Editing a minibinder against the anti-CBASS protein Acb1

The target was the anti-CBASS protein Acb1 from Risingsunvirus risingsun.

Target sequence: MGLGYIDVKLDSKQEDDLIRDLTTLGIKALPKGKYHCTVIYDKREELDKPLCDIDPEQVFEAHVVEVKPLGDALVFTMTSKDIYDEFRRLQEAGYQHSFPELLVHMSICYDFSAYDKLKVEQFMGRWIGRNIQFSRESLQPVKY

Starting binder: GIVVVGENADEESDEELDELLEEFKKEVTPEKLKKYSLEEAKEQLKNLKRLMEVYHKREPYDKEKEKQAAKLYGEVYKRKIKLKLAQQ

Backbone model:
Amino acid sequence: MGLGYIDVKLDSKQEDDLIRDLTTLGIKALPKGKYHCTVIYDKREELDKPLCDIDPEQVFEAHVVEVKPLGDALVFTMTSKDIYDEFRRLQEAGYQHSFPELLVHMSICYDFSAYDKLKVEQFMGRWIGRNIQFSRESLQPVKY
Amino acid sequence: GIVVVGENADEESDEELDELLEEFKKEVTPEKLKKYSLEEAKEQLKNLKRLMEVYHKREPYDKEKEKQAAKLYGEVYKRKIKLKLAQQ
Repeated sequence: MGLGYIDVKLDSKQEDDLIRDLTTLGIKALPKGKYHCTVIYDKREELDKPLCDIDPEQVFEAHVVEVKPLGDALVFTMTSKDIYDEFRRLQEAGYQHSFPELLVHMSICYDFSAYDKLKVEQFMGRWIGRNIQFSRESLQPVKY
Repeated sequence: GIVVVGENADEESDEELDELLEEFKKEVTPEKLKKYSLEEAKEQLKNLKRLMEVYHKREPYDKEKEKQAAKLYGEVYKRKIKLKLAQQ
């Protein structure tokens, strides 16, 4: 078991707004509590304890830049100095991200090819450029 | 009107960047957005994205300026979507 998965969760009120906007447009949202952004993903199985402290109260701001496919998900890509700084802090503590770079992103929905392109574009118009907030950082086991 | 952010915008002084941001604020208002063509909206988005990238990488980092640029980006983006939908 490796304790190398660290994420942050979307602000609860903004999560409500996101779910409402998706649902209004006929897009199946994730369940409440599932909107999050990975800060680091370290697949090493030998990680058996935390390498540093994390603060569940710390707030990380991001802003939405693009809505695009990633795998079978539609995601926000975001820019966030706050999340990048935390990623760097975690790396300095000894975590090793298992991908070449951190892509700051959040999955929005799955099976998006079934949705009308115009509905997706209307959603994009409501969220592109928006400042959103994450907190409740947590360390979790990587699932292999 | 279009506010141009050049390829060398990262070399501008903080004062010059802030003047660009203020110019965008004057050009990205509800009244002026109504007059944008689709092509003008696309061009303004390119320039705003460049400004956002410059503020994002700036030392010292000014989070509030990046947020202001991102908000304007979102307003022009919304106008672009309205124009695309009107062409349907």

All structures and changes in binding described here were predicted by computation rather than observed in experiments.

Trial 1. With p.Glu66Tyr, predicted affinity fell far below that of the starting design. Binder Glu66, in helix 4, had rested against target His63. The variant could not be placed reliably, so the tyrosine's contacts were unknown. The starting design remained the current lead.

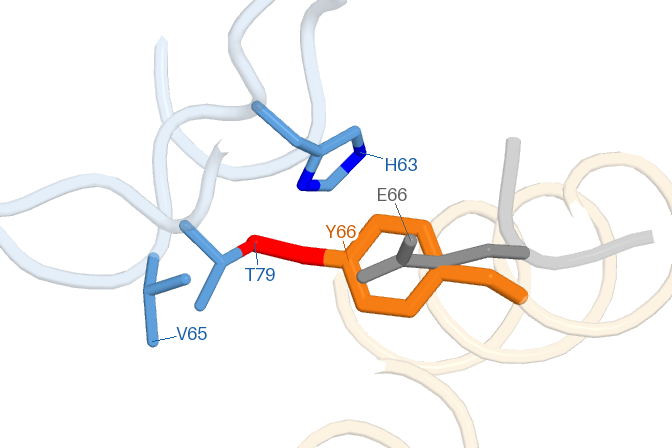
The p.Glu66Tyr edit, with the old side chain gray, the new one orange, and target His63, Val65 and Thr79 blue. Only one of the repeated predictions is pictured each time, with dashes for its possible hydrogen bonds; only those that persist from model to model count as bonds in the text.

Trial 2. The edit p.Ile81Val raised predicted affinity and became part of the current lead. Valine, one carbon smaller, kept this helix 4 position against target Glu121, and binder Lys84 gained packing on the same glutamate. The trimming may have let the lysine settle closer to its salt-bridge partner.

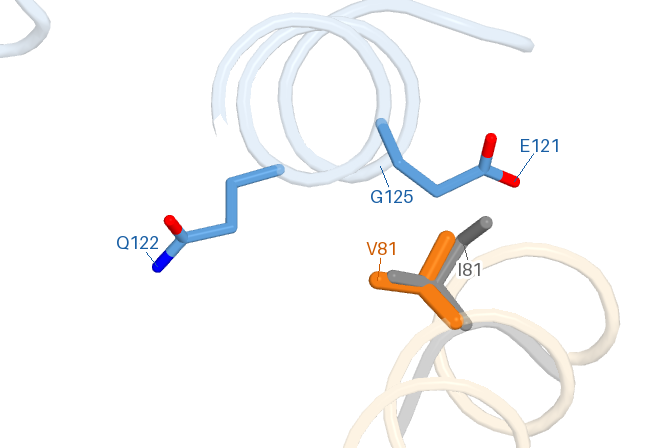
The p.Ile81Val edit beside target Glu121, Gln122 and Gly125.

Trial 3. The edit p.Gly74Phe was predicted to be very harmful. Binder Gly74, in helix 4, had grazed target Ile128 and Gly129, and no dependable complex emerged with phenylalanine. The helix probably passed too close to the target here to admit a ring.

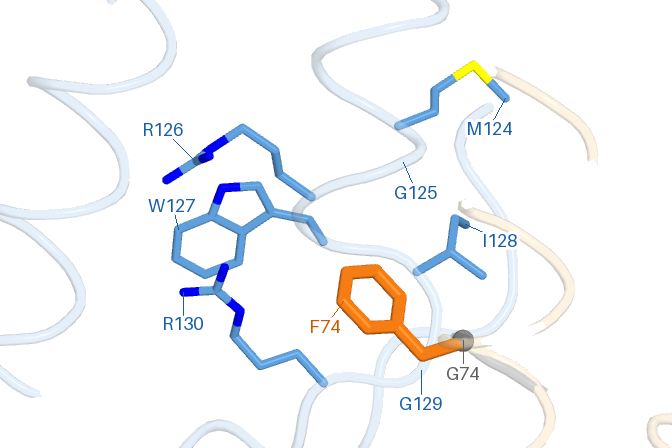
The p.Gly74Phe variant laid onto the earlier pose, with target Met124 through Arg130.

Trial 4. The combination p.Gly74Gln + p.Lys80Leu + p.Leu85Val was far inferior by the score. Along binder helix 4, Lys80 had brushed target Glu121, while Leu85 had leaned on target Leu118 and Gln122. The variant's placement was uncertain. Crowding at binder position 74 was again plausible, but the edits could not be judged separately.

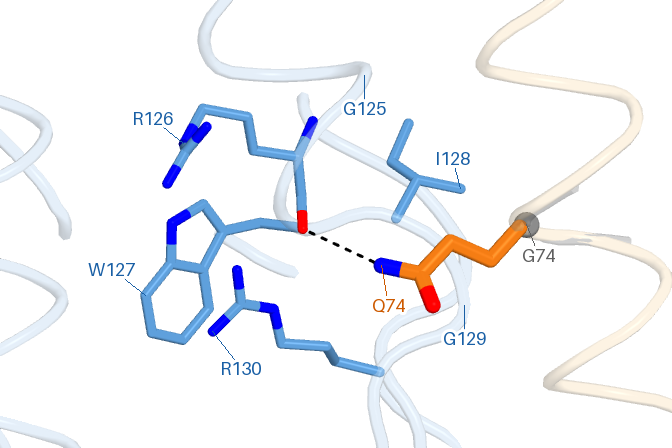
The p.Gly74Gln edit near target Gly125 through Arg130.

Trial 5. Predicted affinity fell with p.Lys63Ala. Binder Lys63, in helix 4, had formed a salt bridge with target Asp82, whereas alanine only skimmed target Thr79. The bridge from binder Lys67 to target Glu61 also vanished. New contacts, including a hydrogen bond from binder Tyr61 to target Thr79, apparently could not replace these charge pairs.

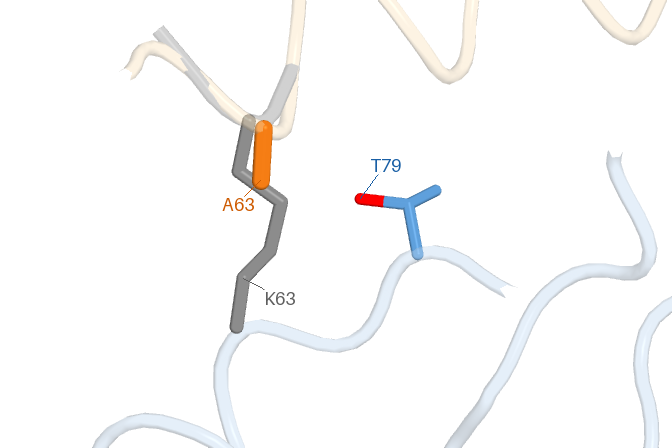
The p.Lys63Ala edit near target Thr79, with the old binder laid onto the new pose.

Trial 6. After p.Tyr77Met, predicted affinity fell sharply. The binder's helix 4 tyrosine had covered target Met124, Gly125 and Ile128; methionine kept the first two but exchanged Ile128 for Glu121. The binder shifted and lost its bridge to target Asp82, suggesting that the broad ring seated the helix better than a flexible chain.

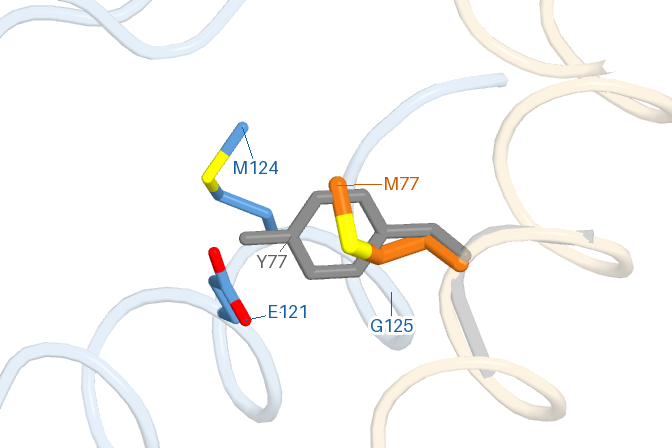
The p.Tyr77Met edit with target Glu121, Met124 and Gly125, the old binder overlaid on the new pose.

Trial 7. The p.Tyr73His variant was far inferior by the score. Binder Tyr73, in helix 4, had lain against target Ile128, but histidine scarcely reached it or target Val65. Binder Glu66 and Lys67 also lost their contacts with target His63 and Glu61, respectively. A smaller, more polar ring probably covered the hydrophobic patch poorly.

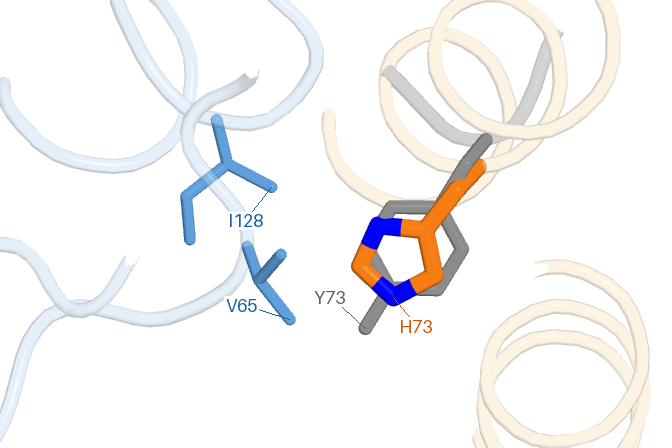
The p.Tyr73His edit beside target Val65 and Ile128.

Trial 8. Together, p.Tyr61Arg + p.Lys71His + p.Val81Glu were predicted to be very harmful. The binder's loop residue Tyr61 had contacted target Lys81, and its helix 4 residue Lys71 had lightly touched target Gly129. No reliable arrangement was found. Glutamate in place of binder Val81 may have repelled target Glu121, although that edit was not tested alone.

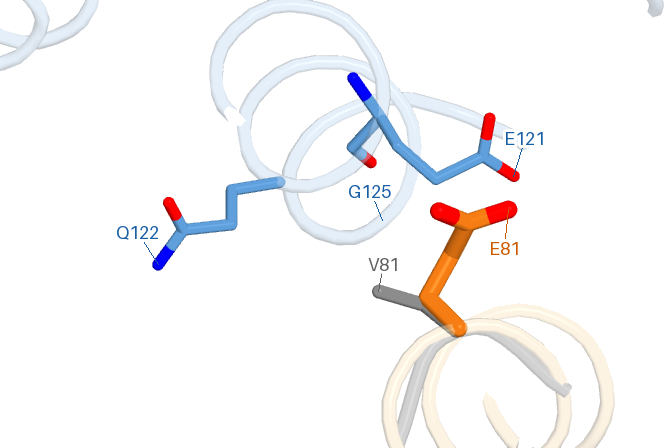
The p.Val81Glu edit laid onto the earlier pose, with target Glu121, Gln122 and Gly125.

Trial 9. With p.Lys49Glu + p.Tyr61Lys + p.Gly74Ala, predicted affinity fell steeply. Binder Lys49, in helix 3, had lain just within reach of target Val65 and Glu66. The variant's geometry was unresolved, leaving several possible causes: a new acid near target Glu66, a new base near target Lys81, or a methyl group crowding target Ile128 and Gly129.

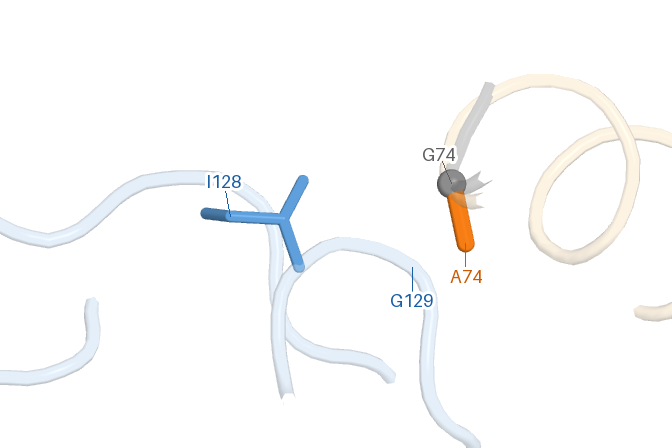
The p.Gly74Ala edit laid onto the earlier pose, with target Ile128 and Gly129.

Trial 10. The edit p.Tyr77Pro was predicted to be severely harmful. It removed the binder ring that met target Met124, Gly125 and Ile128, and left no trustworthy complex. Proline lacks the backbone hydrogen that helical bonding requires, so it may also have distorted helix 4.

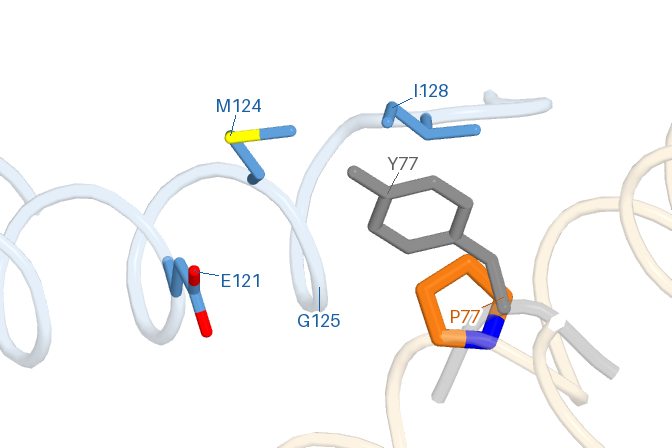
The p.Tyr77Pro edit with target Glu121, Met124, Gly125 and Ile128.

Trial 11. The edit p.Lys67Met brought a large fall in predicted affinity. Binder Lys67, in helix 4, had paired with target Glu61; uncharged methionine lay against target His63 instead, and binder Glu66 lost its contact there. Added packing, such as binder Met52 against target Val65, seemed a poor substitute for the salt bridge.

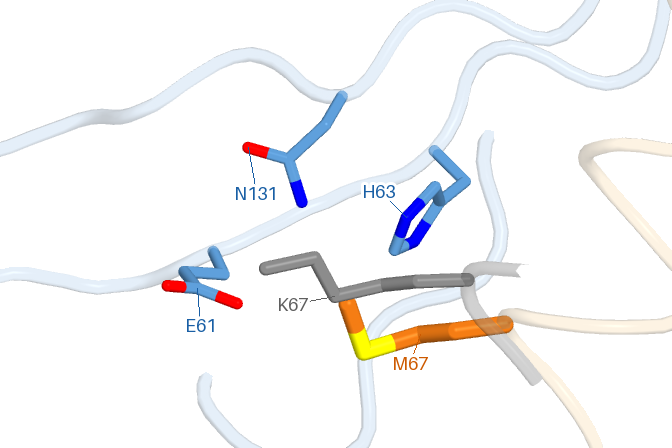
The p.Lys67Met edit among target Glu61, His63 and Asn131.

Trial 12. The p.Lys63Arg variant was superior by the score and became the current lead. Arginine kept the bridge to target Asp82 and added one to target Glu61, probably because its broad guanidinium group could span both acids. Binder Tyr73 also gained packing against target Val65 and a hydrogen bond to that residue's backbone.

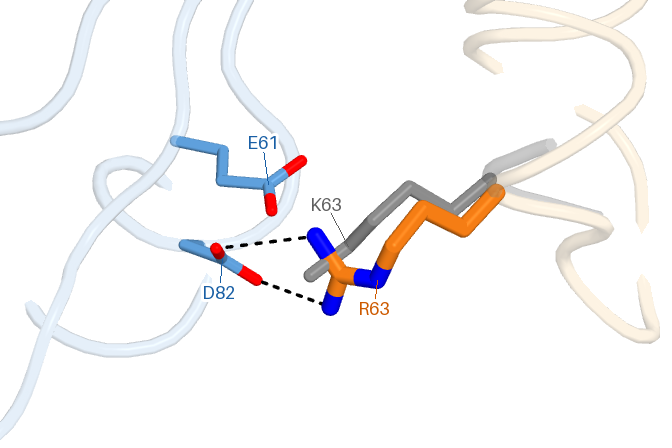
The p.Lys63Arg edit with target Glu61 and Asp82.

Trial 13. Predicted affinity rose with p.Lys35Glu + p.His56Gln + p.Lys78Arg, and all three entered the current lead. Binder His56, in helix 3, had rested on target Thr79, Ser80 and Lys81; glutamine kept the Lys81 contact and hydrogen-bonded to Thr79. Binder Lys78, in helix 4, had only grazed target Gly125, whereas arginine packed there and hydrogen-bonded to the backbone of target Gly125 and Ile128. Binder position 35, in helix 2, made no lasting contact before or after. The new bonds plausibly outweighed losses such as the bridge from binder Lys49 to target Glu66, but no single edit could be credited.

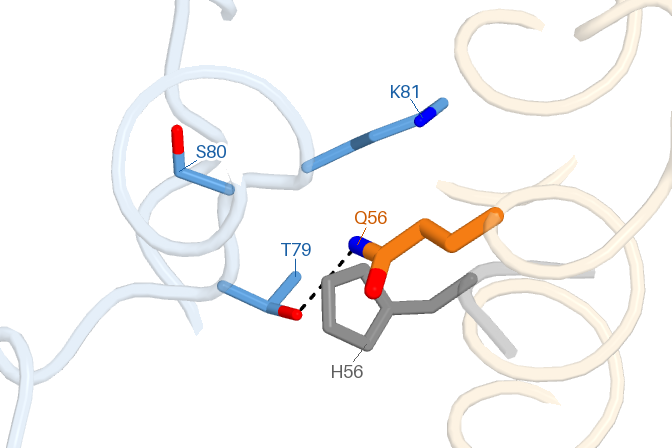
The p.His56Gln edit beside target Thr79, Ser80 and Lys81.

Trial 14. Repeated on the current lead, p.Glu66Tyr was again far inferior by the score. Binder Glu66 had by now gained a hydrogen bond to target His63. Tyrosine still touched that histidine but bonded to target Thr79, which lost its bond to binder Gln56, while binder Met52 left target His63. The bulky ring appeared to disrupt its neighbours.

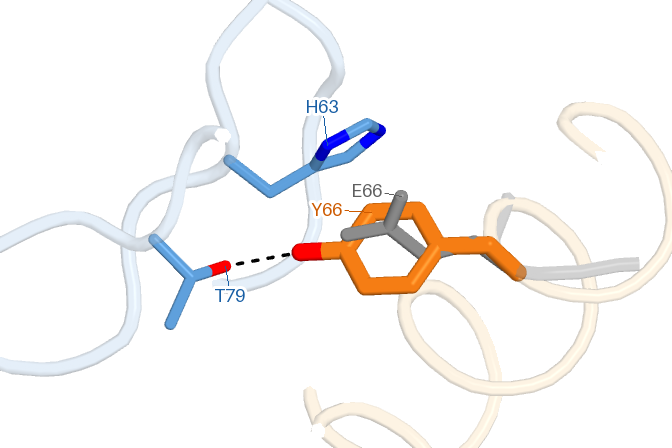
The p.Glu66Tyr edit with target His63 and Thr79.

Trial 15. Predicted affinity fell sharply after p.Arg63Gly. Glycine gave up the bridges to target Glu61 and Asp82 for a faint contact with target Thr79. The binder moved, and its Gln56 separated from target Thr79 and Lys81. Besides removing the charge, glycine may have loosened the helix.

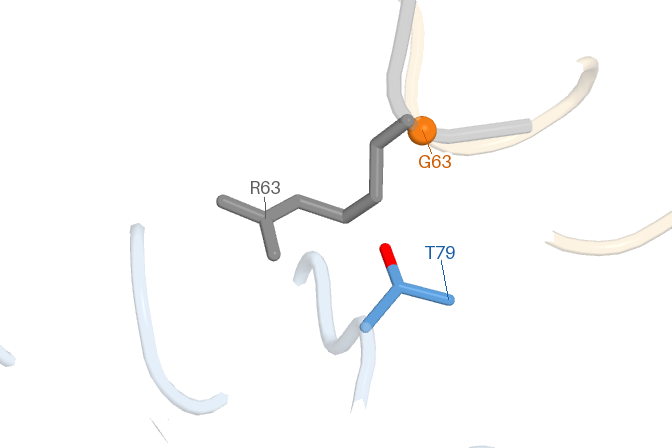
The p.Arg63Gly edit near target Thr79, with the old binder laid onto the new pose.

Trial 16. The set p.Val3Pro + p.Gln56His + p.Arg63Asp was predicted to be harmful. The bridges to target Glu61 and Asp82 disappeared, and the binder shifted, setting its Asp63 against target Thr79, Ser80 and Lys81, with a hydrogen bond to the backbone of the last. Binder His56 lost the contacts glutamine had made, and loop position 3 had no steady partner in either form. The aspartate's new contacts may have softened the cost of reversing the charge.

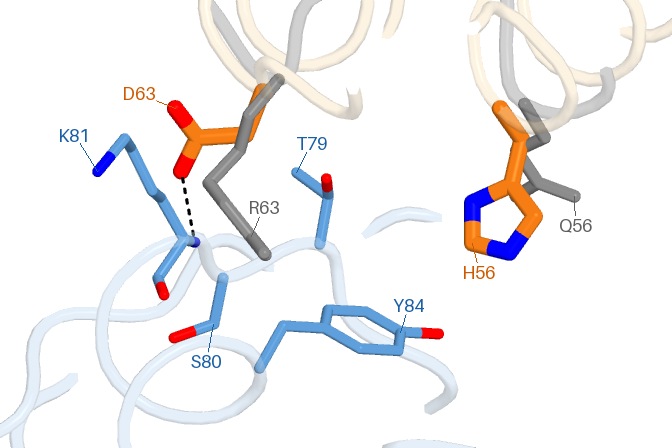
The p.Arg63Asp + p.Gln56His edits with target Thr79, Ser80, Lys81 and Tyr84, the old binder overlaid on the new pose.

Trial 17. The combination p.Arg78Gly + p.Lys80Pro + p.Val81Glu was far inferior by the score. It removed the arginine bonded to target Gly125 and Ile128, put proline into helix 4, and introduced an acid where valine had met target Glu121 and Gln122. Any of these could have contributed, and the complex was too uncertain to interpret.

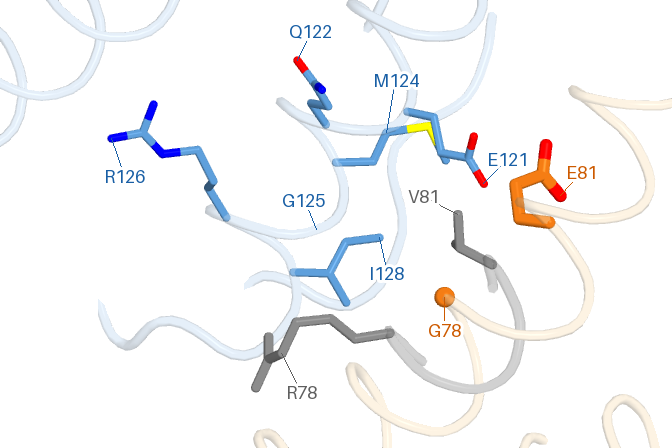
The p.Arg78Gly + p.Val81Glu edits with target Glu121, Gln122, Met124, Gly125, Arg126 and Ile128.

The best design came from trial 13 and was far superior to the start by the score. It carried p.Lys35Glu + p.His56Gln + p.Lys63Arg + p.Lys78Arg + p.Ile81Val, and its interface was predicted with confidence.

Final binder: GIVVVGENADEESDEELDELLEEFKKEVTPEKLKEYSLEEAKEQLKNLKRLMEVYQKREPYDREKEKQAAKLYGEVYRRKVKLKLAQQ

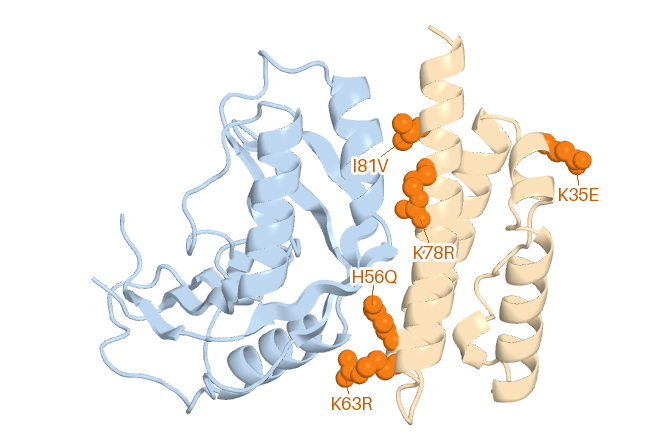
The final complex, with the target pale blue, the binder pale orange and side chains that differ from the start as orange spheres.

Against Acb1, the predictions favored an interface carried mainly by binder helix 4. At one end, positively charged Arg63 and Lys67 suited the acidic patch of target Glu61 and Asp82, while binder Glu66 engaged target His63. In the middle, binder Tyr73 and Tyr77 supplied large aromatic rings around target Ile128, and binder Gly74 probably allowed close approach. At the far end, the binder's compact Val81, basic Lys84 and hydrophobic Leu85 met the target helix bearing Leu118, Glu121 and Gln122. Hydrogen-bonding side chains at binder positions 56 and 78 were favored as part of a combined change.

The predictions argued against removing positive charge at binder positions 63 or 67, shrinking or removing the rings at 73 and 77, placing tyrosine at 66, adding bulk at 74, or putting proline into helix 4. An acid at binder position 81 also looked unfavorable, although it appeared only alongside other edits.